The target is an LCCL domain-containing protein from the fungal family Omphalotaceae, or possibly one domain of that protein. The site runs across strands, loops and helices, mixing acidic side chains with surfaces that a binder can rest against. The binder is a nanobody that reaches this site with its three variable loops, CDR1, CDR2 and CDR3.

Target sequence: MALPADVTTLNLSGKFQMNKSLSDSTDDMLKVQGVSWINRKAMGAASITVTITHSKNDSGVETLKLVQIVAGVNSAEPEEKVLDWVKATKEIKLFGGPCTTRSKRVSLEEVQEPYLKEGWSSDTLENGCVLVHLAYEGKKGWNTEQTWGIAEVNGGRRHVRRIFLTGPNGEKLYNRIVYDYLGEN

Starting nanobody: EVQLVESGGGLVQPGGSLRLSCAASGFTFRHFPMSWVRQAPGKGLEWIGRISIFGKTSYNPSLKSLVTISRDNSKNTLYLQMNSLRAEDTATYYCARIDPFRRRSSNPLNSLDYWGQGTTVTVSS

Backbone model:
Amino acid sequence: MALPADVTTLNLSGKFQMNKSLSDSTDDMLKVQGVSWINRKAMGAASITVTITHSKNDSGVETLKLVQIVAGVNSAEPEEKVLDWVKATKEIKLFGGPCTTRSKRVSLEEVQEPYLKEGWSSDTLENGCVLVHLAYEGKKGWNTEQTWGIAEVNGGRRHVRRIFLTGPNGEKLYNRIVYDYLGEN
Amino acid sequence: EVQLVESGGGLVQPGGSLRLSCAASGFTFRHFPMSWVRQAPGKGLEWIGRISIFGKTSYNPSLKSLVTISRDNSKNTLYLQMNSLRAEDTATYYCARIDPFRRRSSNPLNSLDYWGQGTTVTVSS
Repeated sequence: MALPADVTTLNLSGKFQMNKSLSDSTDDMLKVQGVSWINRKAMGAASITVTITHSKNDSGVETLKLVQIVAGVNSAEPEEKVLDWVKATKEIKLFGGPCTTRSKRVSLEEVQEPYLKEGWSSDTLENGCVLVHLAYEGKKGWNTEQTWGIAEVNGGRRHVRRIFLTGPNGEKLYNRIVYDYLGEN
Repeated sequence: EVQLVESGGGLVQPGGSLRLSCAASGFTFRHFPMSWVRQAPGKGLEWIGRISIFGKTSYNPSLKSLVTISRDNSKNTLYLQMNSLRAEDTATYYCARIDPFRRRSSNPLNSLDYWGQGTTVTVSS
């Protein structure tokens, strides 16, 4: 389902479901990230939903609280992304080790990778998107640079994430993940 | 505490130009989109436009040719440039802060959480 016209990157709060037919397959990307065949097959078959709670404190610092449900079960503890570009380290079970992440709001003009700049709605171009860096710090290190925003997809406004992966052997992979809107929190 | 103080109002002849300023304090100005609103004597509030944290603007279509909104984050100041002023542009002009978490409809005034006291512009021969 498409987003209401008044939902923009300034408040991404809501319930979302990954639309697998509108999204690129994640299999190749997860393989480069070191995820086993069995776990990739499980992820490919599972329904994936995300609840986002978007807030801003008195100083204007934004936070995204993310609750992901895979196959009807909370897959991990809620994640908080503070949009202040400060690195946070956490163990991520899917990847088998420590990851670092940082996030911020950016204008699309500040984004270097051309793939990450494409396809955004006019309100996302106006208000900026969320830039997310995620790096695996284990032996076969990899990183992703991601832009999170709103785009016109299949005749409607949808939450979209564009992902650029640099793999441990210099692989360069690009994915677009599209979410349907399920409603308010 | 959030404070917004407008200045630069006054008397101007028809066809003239005027630049209004809004000094912001008590919050991190660069993190908030901002808006200008006006109210002519005896009339309701009229939304003029907004400016994003990155300087991108959107305007009321009926005023688009008359106004330019800009901001200087280093000075915590919002600006409204008005050109080719007409008698009907006589109004009190307000600076306002946008709260992006207020649910808004088609009426952009519903997203404004803090307002200045206003500065009066009179367009008269």

All structures and binding effects here are computed, and only experiments could confirm them. Residues are numbered sequentially along each chain, without an antibody numbering scheme. Each round mutates the parent, meaning the best design so far.

## Round 1: R50K

Q: How should R50K rank against the parent?

A: Below it in predicted binding. The binder's Arg50, in CDR2, forms a salt bridge with target Glu126, while the variant has no reliable pose. Lysine keeps the charge, so arginine's longer reach or forked tip probably matters.

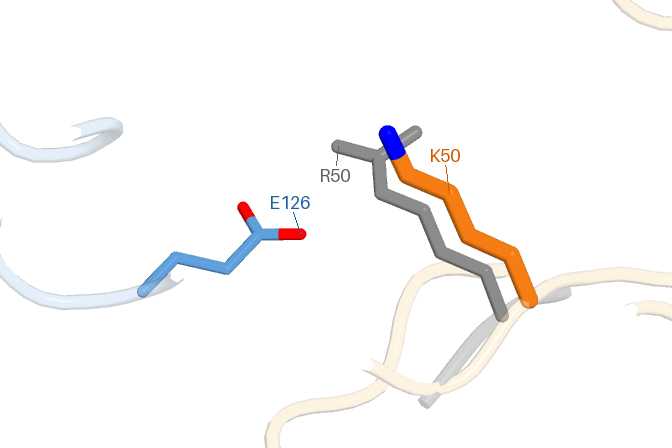
R50K beside target Glu126, with the old side chain gray, the new one orange and the target blue. The close-ups each come from a single predicted structure, whose polar contacts are dashed; the text counts only contacts that most of the models share.

## Round 2: P100Y and F101Q

Q: Are P100Y and F101Q expected to increase affinity?

A: No, a decrease is expected. In the parent's CDR3, Pro100 rests on target Leu10, and Phe101 lies against target Asn11, His54, Ser55 and Lys56. The variant cannot be placed with confidence, and either mutation could be disturbing that fit.

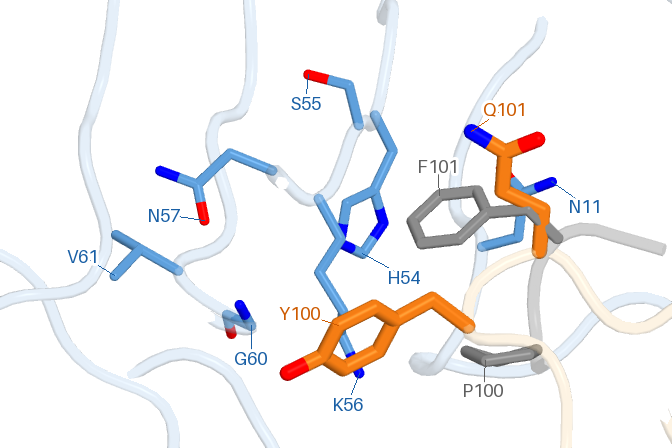
P100Y and F101Q overlaid on the parent's pose, near target Asn11, His54, Ser55 and Lys56.

## Round 3: S52P and F54S

Q: Should I worry that S52P and F54S might wreck binding?

A: Yes, binding is predicted to worsen. In CDR2, Ser52 hydrogen-bonds to the backbone of target Glu126, and Phe54 covers target Arg105, Val106, Ser107, Asn127 and Gly128. No dependable pose emerges, plausibly because both the hydroxyl and the aromatic ring are gone.

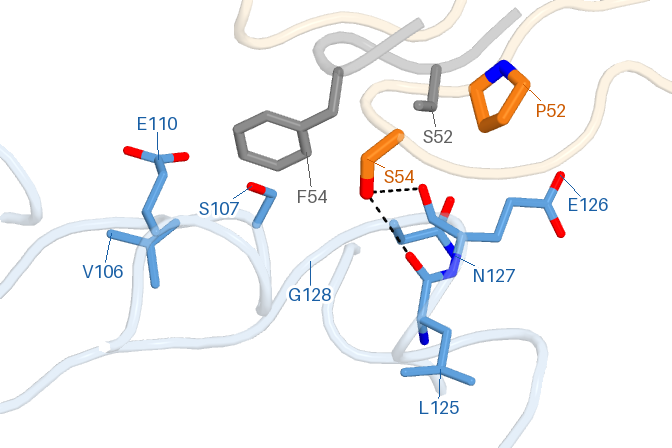
S52P and F54S with target Val106, Ser107, Glu126, Asn127 and Gly128.

## Round 4: F32V and R104Y

Q: What would you expect from F32V with R104Y?

A: Expect weaker binding, most likely. Phe32 in CDR1 leans on target Lys56 and Gly60, while Arg104 in CDR3 only grazes target Asp6. Valine may be too short to replace the ring, but the variant's placement is uncertain and the two effects cannot be separated.

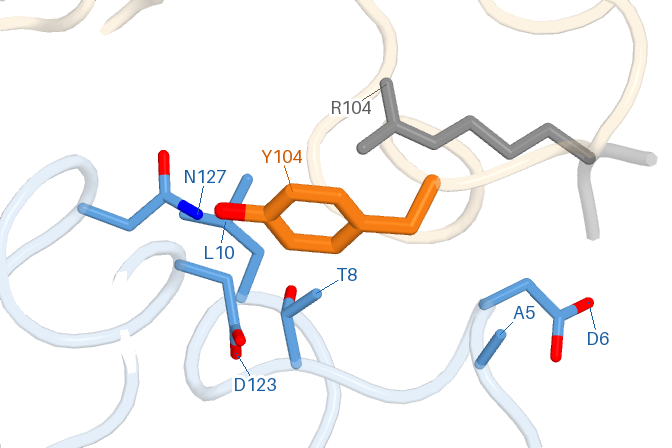
R104Y overlaid on the parent's pose, near target Ala5, Asp6, Thr8 and Leu10.

## Round 5: R103Q

Q: R103Q would impair recognition of the target. True?

A: True, according to the prediction. Arg103 in CDR3 forms salt bridges with target Asp6 and Glu184. Neutral glutamine cannot make those, which may be why the variant finds no convincing pose.

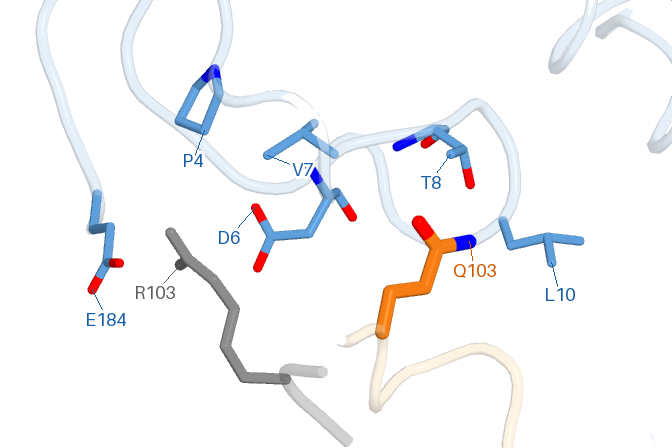
R103Q overlaid on the parent's pose, near target Asp6, Val7 and Glu184.

## Round 6: F32L

Q: Could you check whether F32L gives the target a stronger partner?

A: It gives a weaker one, as modelled, and the starting design remains the parent. Leucine is still hydrophobic, yet the variant has no clear binding position. The binder's flat Phe32 ring probably fits target Lys56 and Gly60 better than a branched chain does.

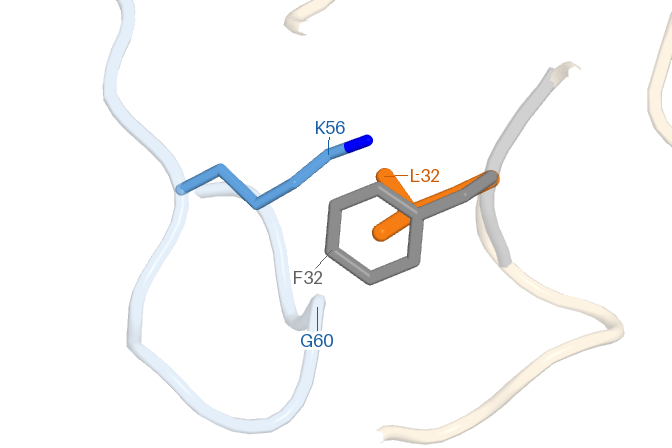
F32L overlaid on the parent's pose, beside target Lys56 and Gly60.

## Round 7: H31Q

Q: Where should H31Q rank against the parent?

A: Above it in predicted binding, so H31Q is carried forward. Like histidine, Gln31 in CDR1 touches target Gly60 and uses its backbone to hydrogen-bond to target Lys56, but it loses the bond to the backbone of target Ser59.

Elsewhere, target Asp58 gains a backbone-to-backbone hydrogen bond with binder Thr28 and a salt bridge with binder Arg97, while binder Arg103 stops resting on target Asp6. The benefit may come from the loops settling around Asp58.

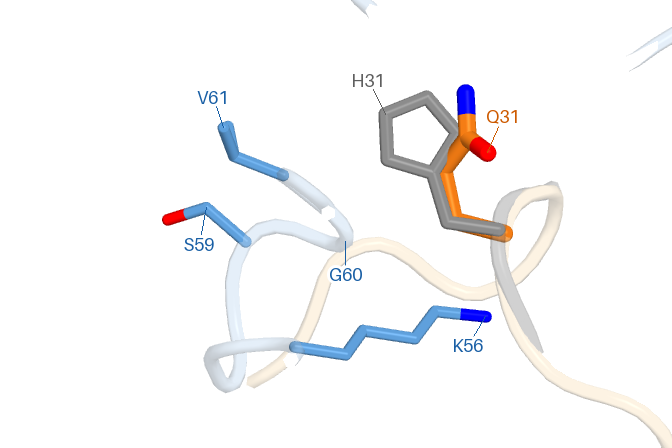
H31Q with target Lys56, Ser59, Gly60 and Val61.

## Round 8: Q31F and F101A

Q: Are Q31F and F101A expected to raise affinity?

A: No, a large drop is expected, and the pose becomes unreliable. Binder position 31 takes on a bulky ring beside target Lys56 and Gly60, while position 101 loses the ring that lies along target His54 to Lys56. Crowding, lost packing or both could be responsible.

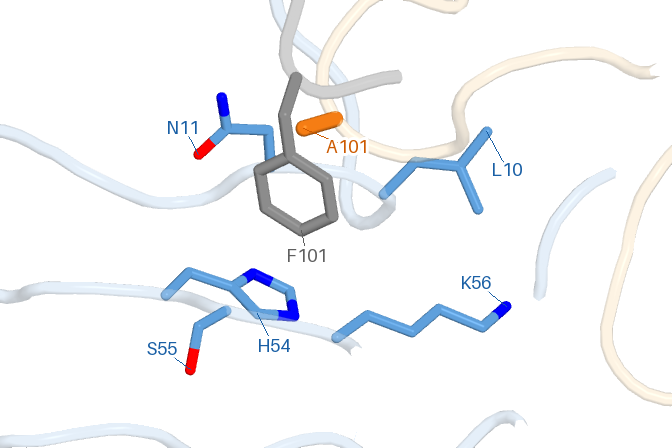
F101A overlaid on the parent's pose, near target Asn11, His54, Ser55 and Lys56.

## Round 9: R97N and R104N

Q: Is there reason to worry about R97N with R104N?

A: Yes, binding is predicted to worsen sharply, with no trustworthy pose. In CDR3, Arg97 pairs with target Asp58, whereas Arg104 only brushes target Asp6 and Glu184. Losing the salt bridge is a plausible cause, though neither mutation is tested alone.

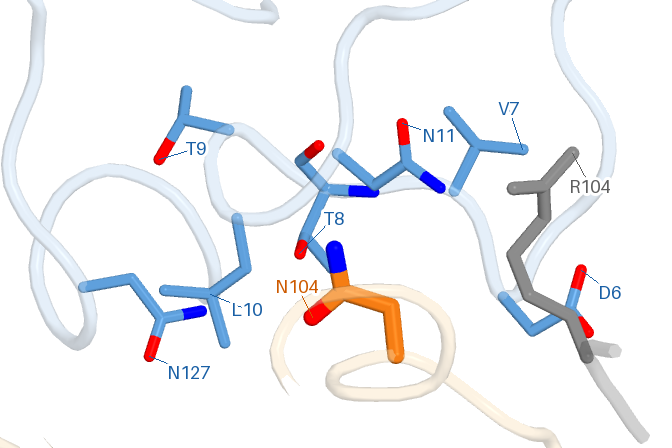
R104N overlaid on the parent's pose, near target Asp6, Val7 and Asn11.

## Round 10: R103K and R104D

Q: What should we expect if R103K and R104D are applied together?

A: Expect stronger binding, probably, and both mutations enter the parent. Binder Arg103 has a salt bridge with target Glu184, but Lys103 only skims target Asp6, Asn11 and Glu184. Binder position 104 goes from faint contact with target Asp6 and Glu184 to faint contact with Asp6 alone. These contacts do not explain the gain.

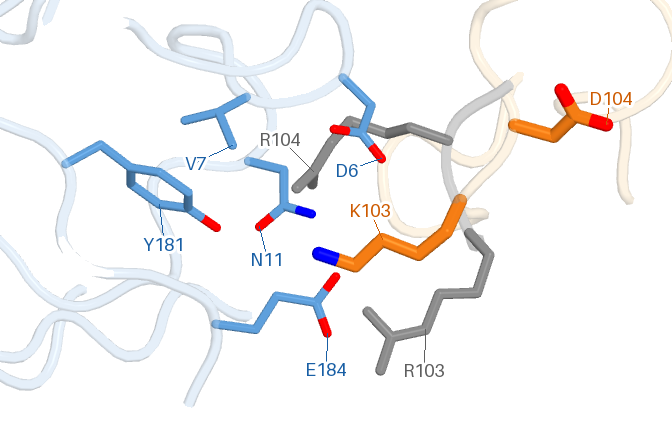
R103K and R104D with target Asp6, Asn11 and Glu184.

## Round 11: T28H

Q: T28H would impair recognition. True or false?

A: True, recognition is predicted to suffer. Thr28 in CDR1 hydrogen-bonds to the backbones of target Asp58 and Ser59. His28 still touches Ser59 but makes neither bond, and binder Ile53 loses contact with target Arg105. Threonine seems to fit this target loop better than a ring does.

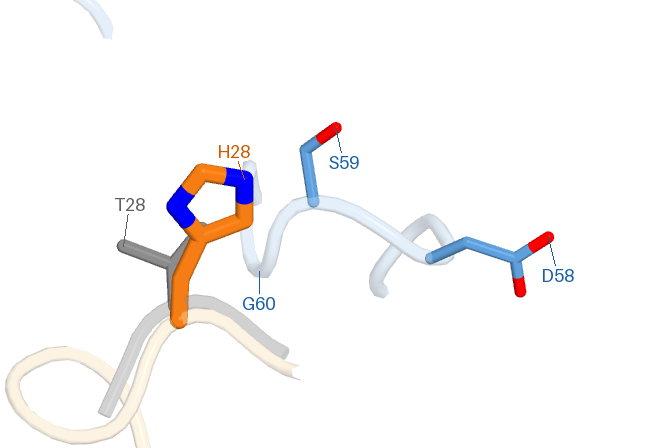
T28H beside target Asp58, Ser59 and Gly60.

## Round 12: R50H and F101L

Q: Do R50H and F101L give the target a stronger partner?

A: No, a much weaker one is predicted, with no settled pose. Histidine is shorter than binder Arg50 and mostly neutral, so it is probably a poor match for target Glu126. Leucine lacks the flat face that binder Phe101 presents to target His54 to Lys56. Either could contribute.

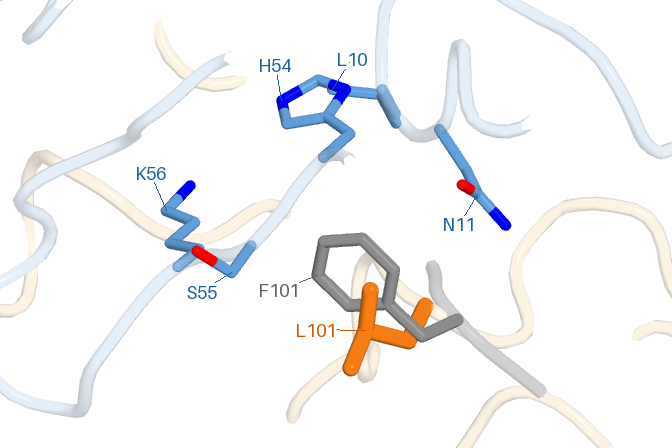
F101L overlaid on the parent's pose, near target Asn11, His54, Ser55 and Lys56.

## Round 13: Q31Y

Q: How does Q31Y rank against the parent?

A: Far below it in computed binding. Binder Gln31 sits against target Gly60 and bonds through its backbone to target Lys56, while the tyrosine variant cannot be positioned reliably. A large ring may crowd this spot, which would also fit the Q31F variant in round 8.

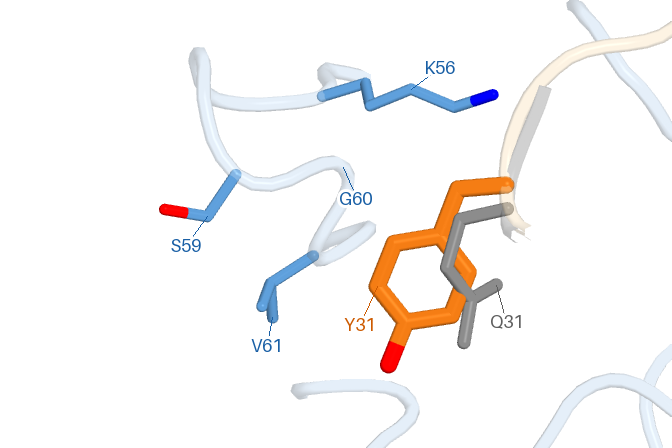
Q31Y with target Lys56, Ser59, Gly60 and Val61.

## Round 14: F54L

Q: Is F54L expected to increase affinity?

A: No, a large decrease is expected. Binder Phe54 spans two target segments, Arg105 to Ser107 and Asn127 to Gly128. With leucine the pose is in doubt, suggesting that this patch needs the breadth of a ring as well as hydrophobicity.

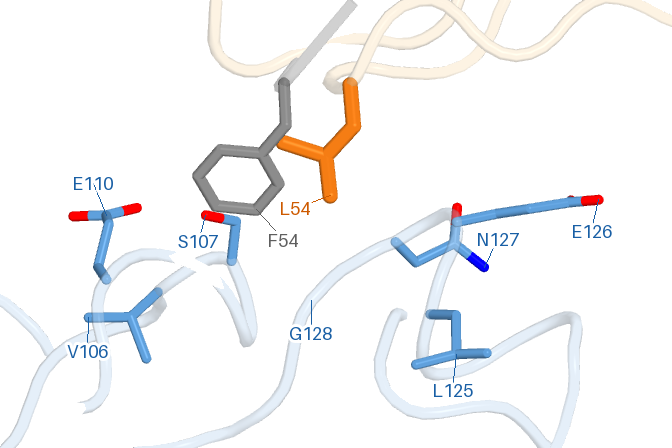
F54L with target Val106, Ser107, Asn127 and Gly128.

## Round 15: F32Y and S105R

Q: Should F32Y with S105R worry me?

A: Yes, predicted binding is far worse, and no credible pose appears. In this parent, Phe32 contacts target Lys56, Asp58 and Gly60, and Ser105 in CDR3 nestles against target Ala5 and Asp6. Both mutations add bulk where space may be limited, but their effects are not separated.

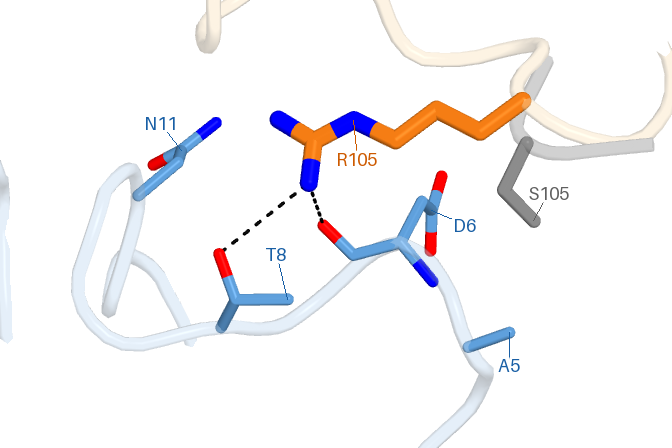
S105R with target Ala5, Asp6, Thr8 and Asn11.

## Round 16: T28S and R97N

Q: What would you expect from T28S plus R97N?

A: Expect much weaker binding. Serine keeps the hydroxyl of binder Thr28 but drops its methyl group near target Ser59, and asparagine cannot reproduce the salt bridge from binder Arg97 to target Asp58. The pose is unresolved. R97N also features in round 9's steep decline, which casts suspicion on it without proving the case.

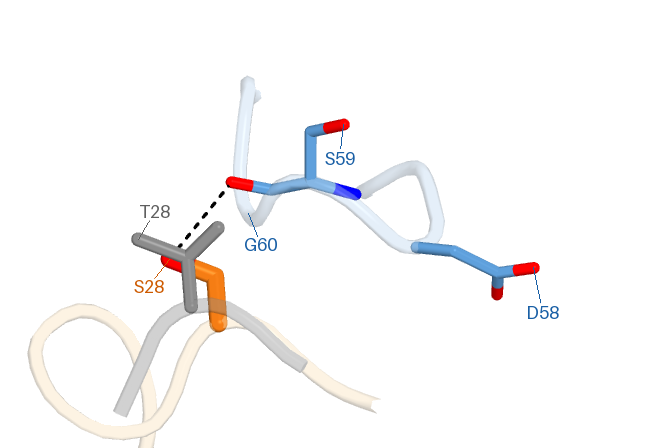
T28S beside target Asp58, Ser59 and Gly60.

## Round 17: D104R

Q: D104R would impair recognition of the target. True?

A: Not true. Recognition is predicted to improve, and this variant becomes the parent. Binder Asp104 hardly reaches target Asp6, whereas Arg104 lies against target Val7 and hydrogen-bonds to the backbones of target Asn11 and Ser13. Binder Pro100 also gains a backbone hydrogen bond to target Asn11.

Arginine's length and hydrogen-bond donors likely suit this loop. The same residue does little in the starting pose, so its role appears to depend on the rest of the binder.

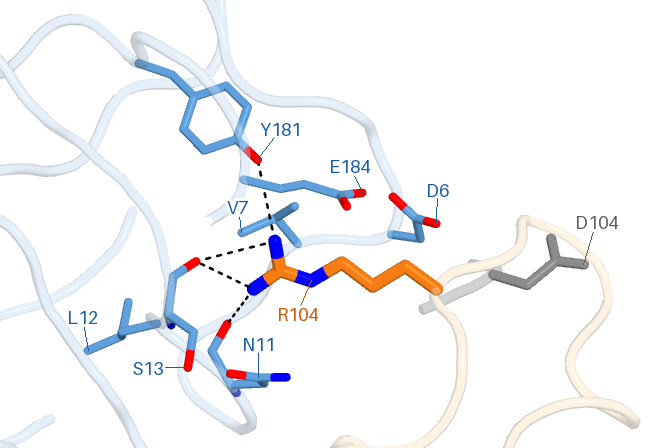
D104R with the old binder overlaid on the new pose, near target Asp6, Val7, Asn11 and Ser13.

## Round 18: Q31H and S105R

Q: Could you check whether Q31H and S105R make a stronger partner?

A: They make a weaker one, by prediction, so the parent stays. Binder His31 regains its bond to the backbone of target Ser59, but binder Arg105 loses the backbone hydrogen bond that serine makes to target Asp6. The bond from binder Pro100 to target Asn11 goes too. New salt bridges, from binder Lys103 to target Glu184 and binder Arg104 to target Asp6, apparently do not compensate.

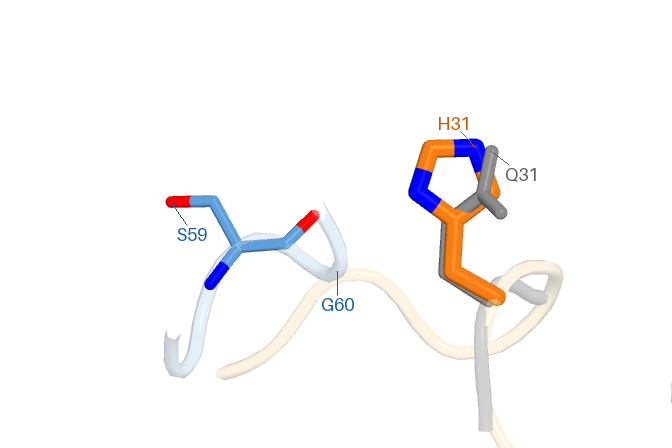
Q31H beside target Ser59 and Gly60.

## What the predictions favor

The best design comes from round 17 and ranks far above the start in predicted binding, with a confidently modelled interface. It differs from the start only by H31Q and R103K, since position 104 returns to arginine.

Best design: EVQLVESGGGLVQPGGSLRLSCAASGFTFRQFPMSWVRQAPGKGLEWIGRISIFGKTSYNPSLKSLVTISRDNSKNTLYLQMNSLRAEDTATYYCARIDPFRKRSSNPLNSLDYWGQGTTVTVSS

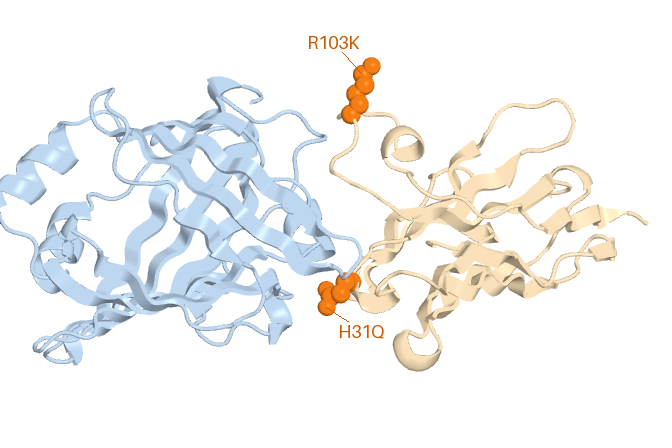
The final complex, with the target pale blue, the binder pale orange and the H31Q and R103K side chains as orange spheres.

The predictions favor phenylalanine at binder positions 32, 54 and 101, giving each loop a flat ring to lay against the target. Even leucine falls short at 32 and 54. The case for Phe101 is less direct because it is only mutated in pairs.

They also favor arginine opposite two of the target's acids, with binder Arg50 at target Glu126 and, on paired evidence, binder Arg97 at target Asp58. Binder Lys56 adds a salt bridge to target Glu109, though it is never varied. At binder position 103, the best design has lysine and no salt bridge, while glutamine ranks below arginine.

The target's loops call for hydrogen-bond partners: threonine at binder position 28, glutamine at 31 and a far-reaching arginine at 104, supported by the backbones of binder Pro100 and Ser105. Binder Ser52 similarly holds the backbone of target Glu126. On this evidence, avoid rings at binder positions 28 and 31, shorter substitutes for Arg50, aspartate at 104 and probably arginine at 105, and do not assume that an extra salt bridge means better predicted binding.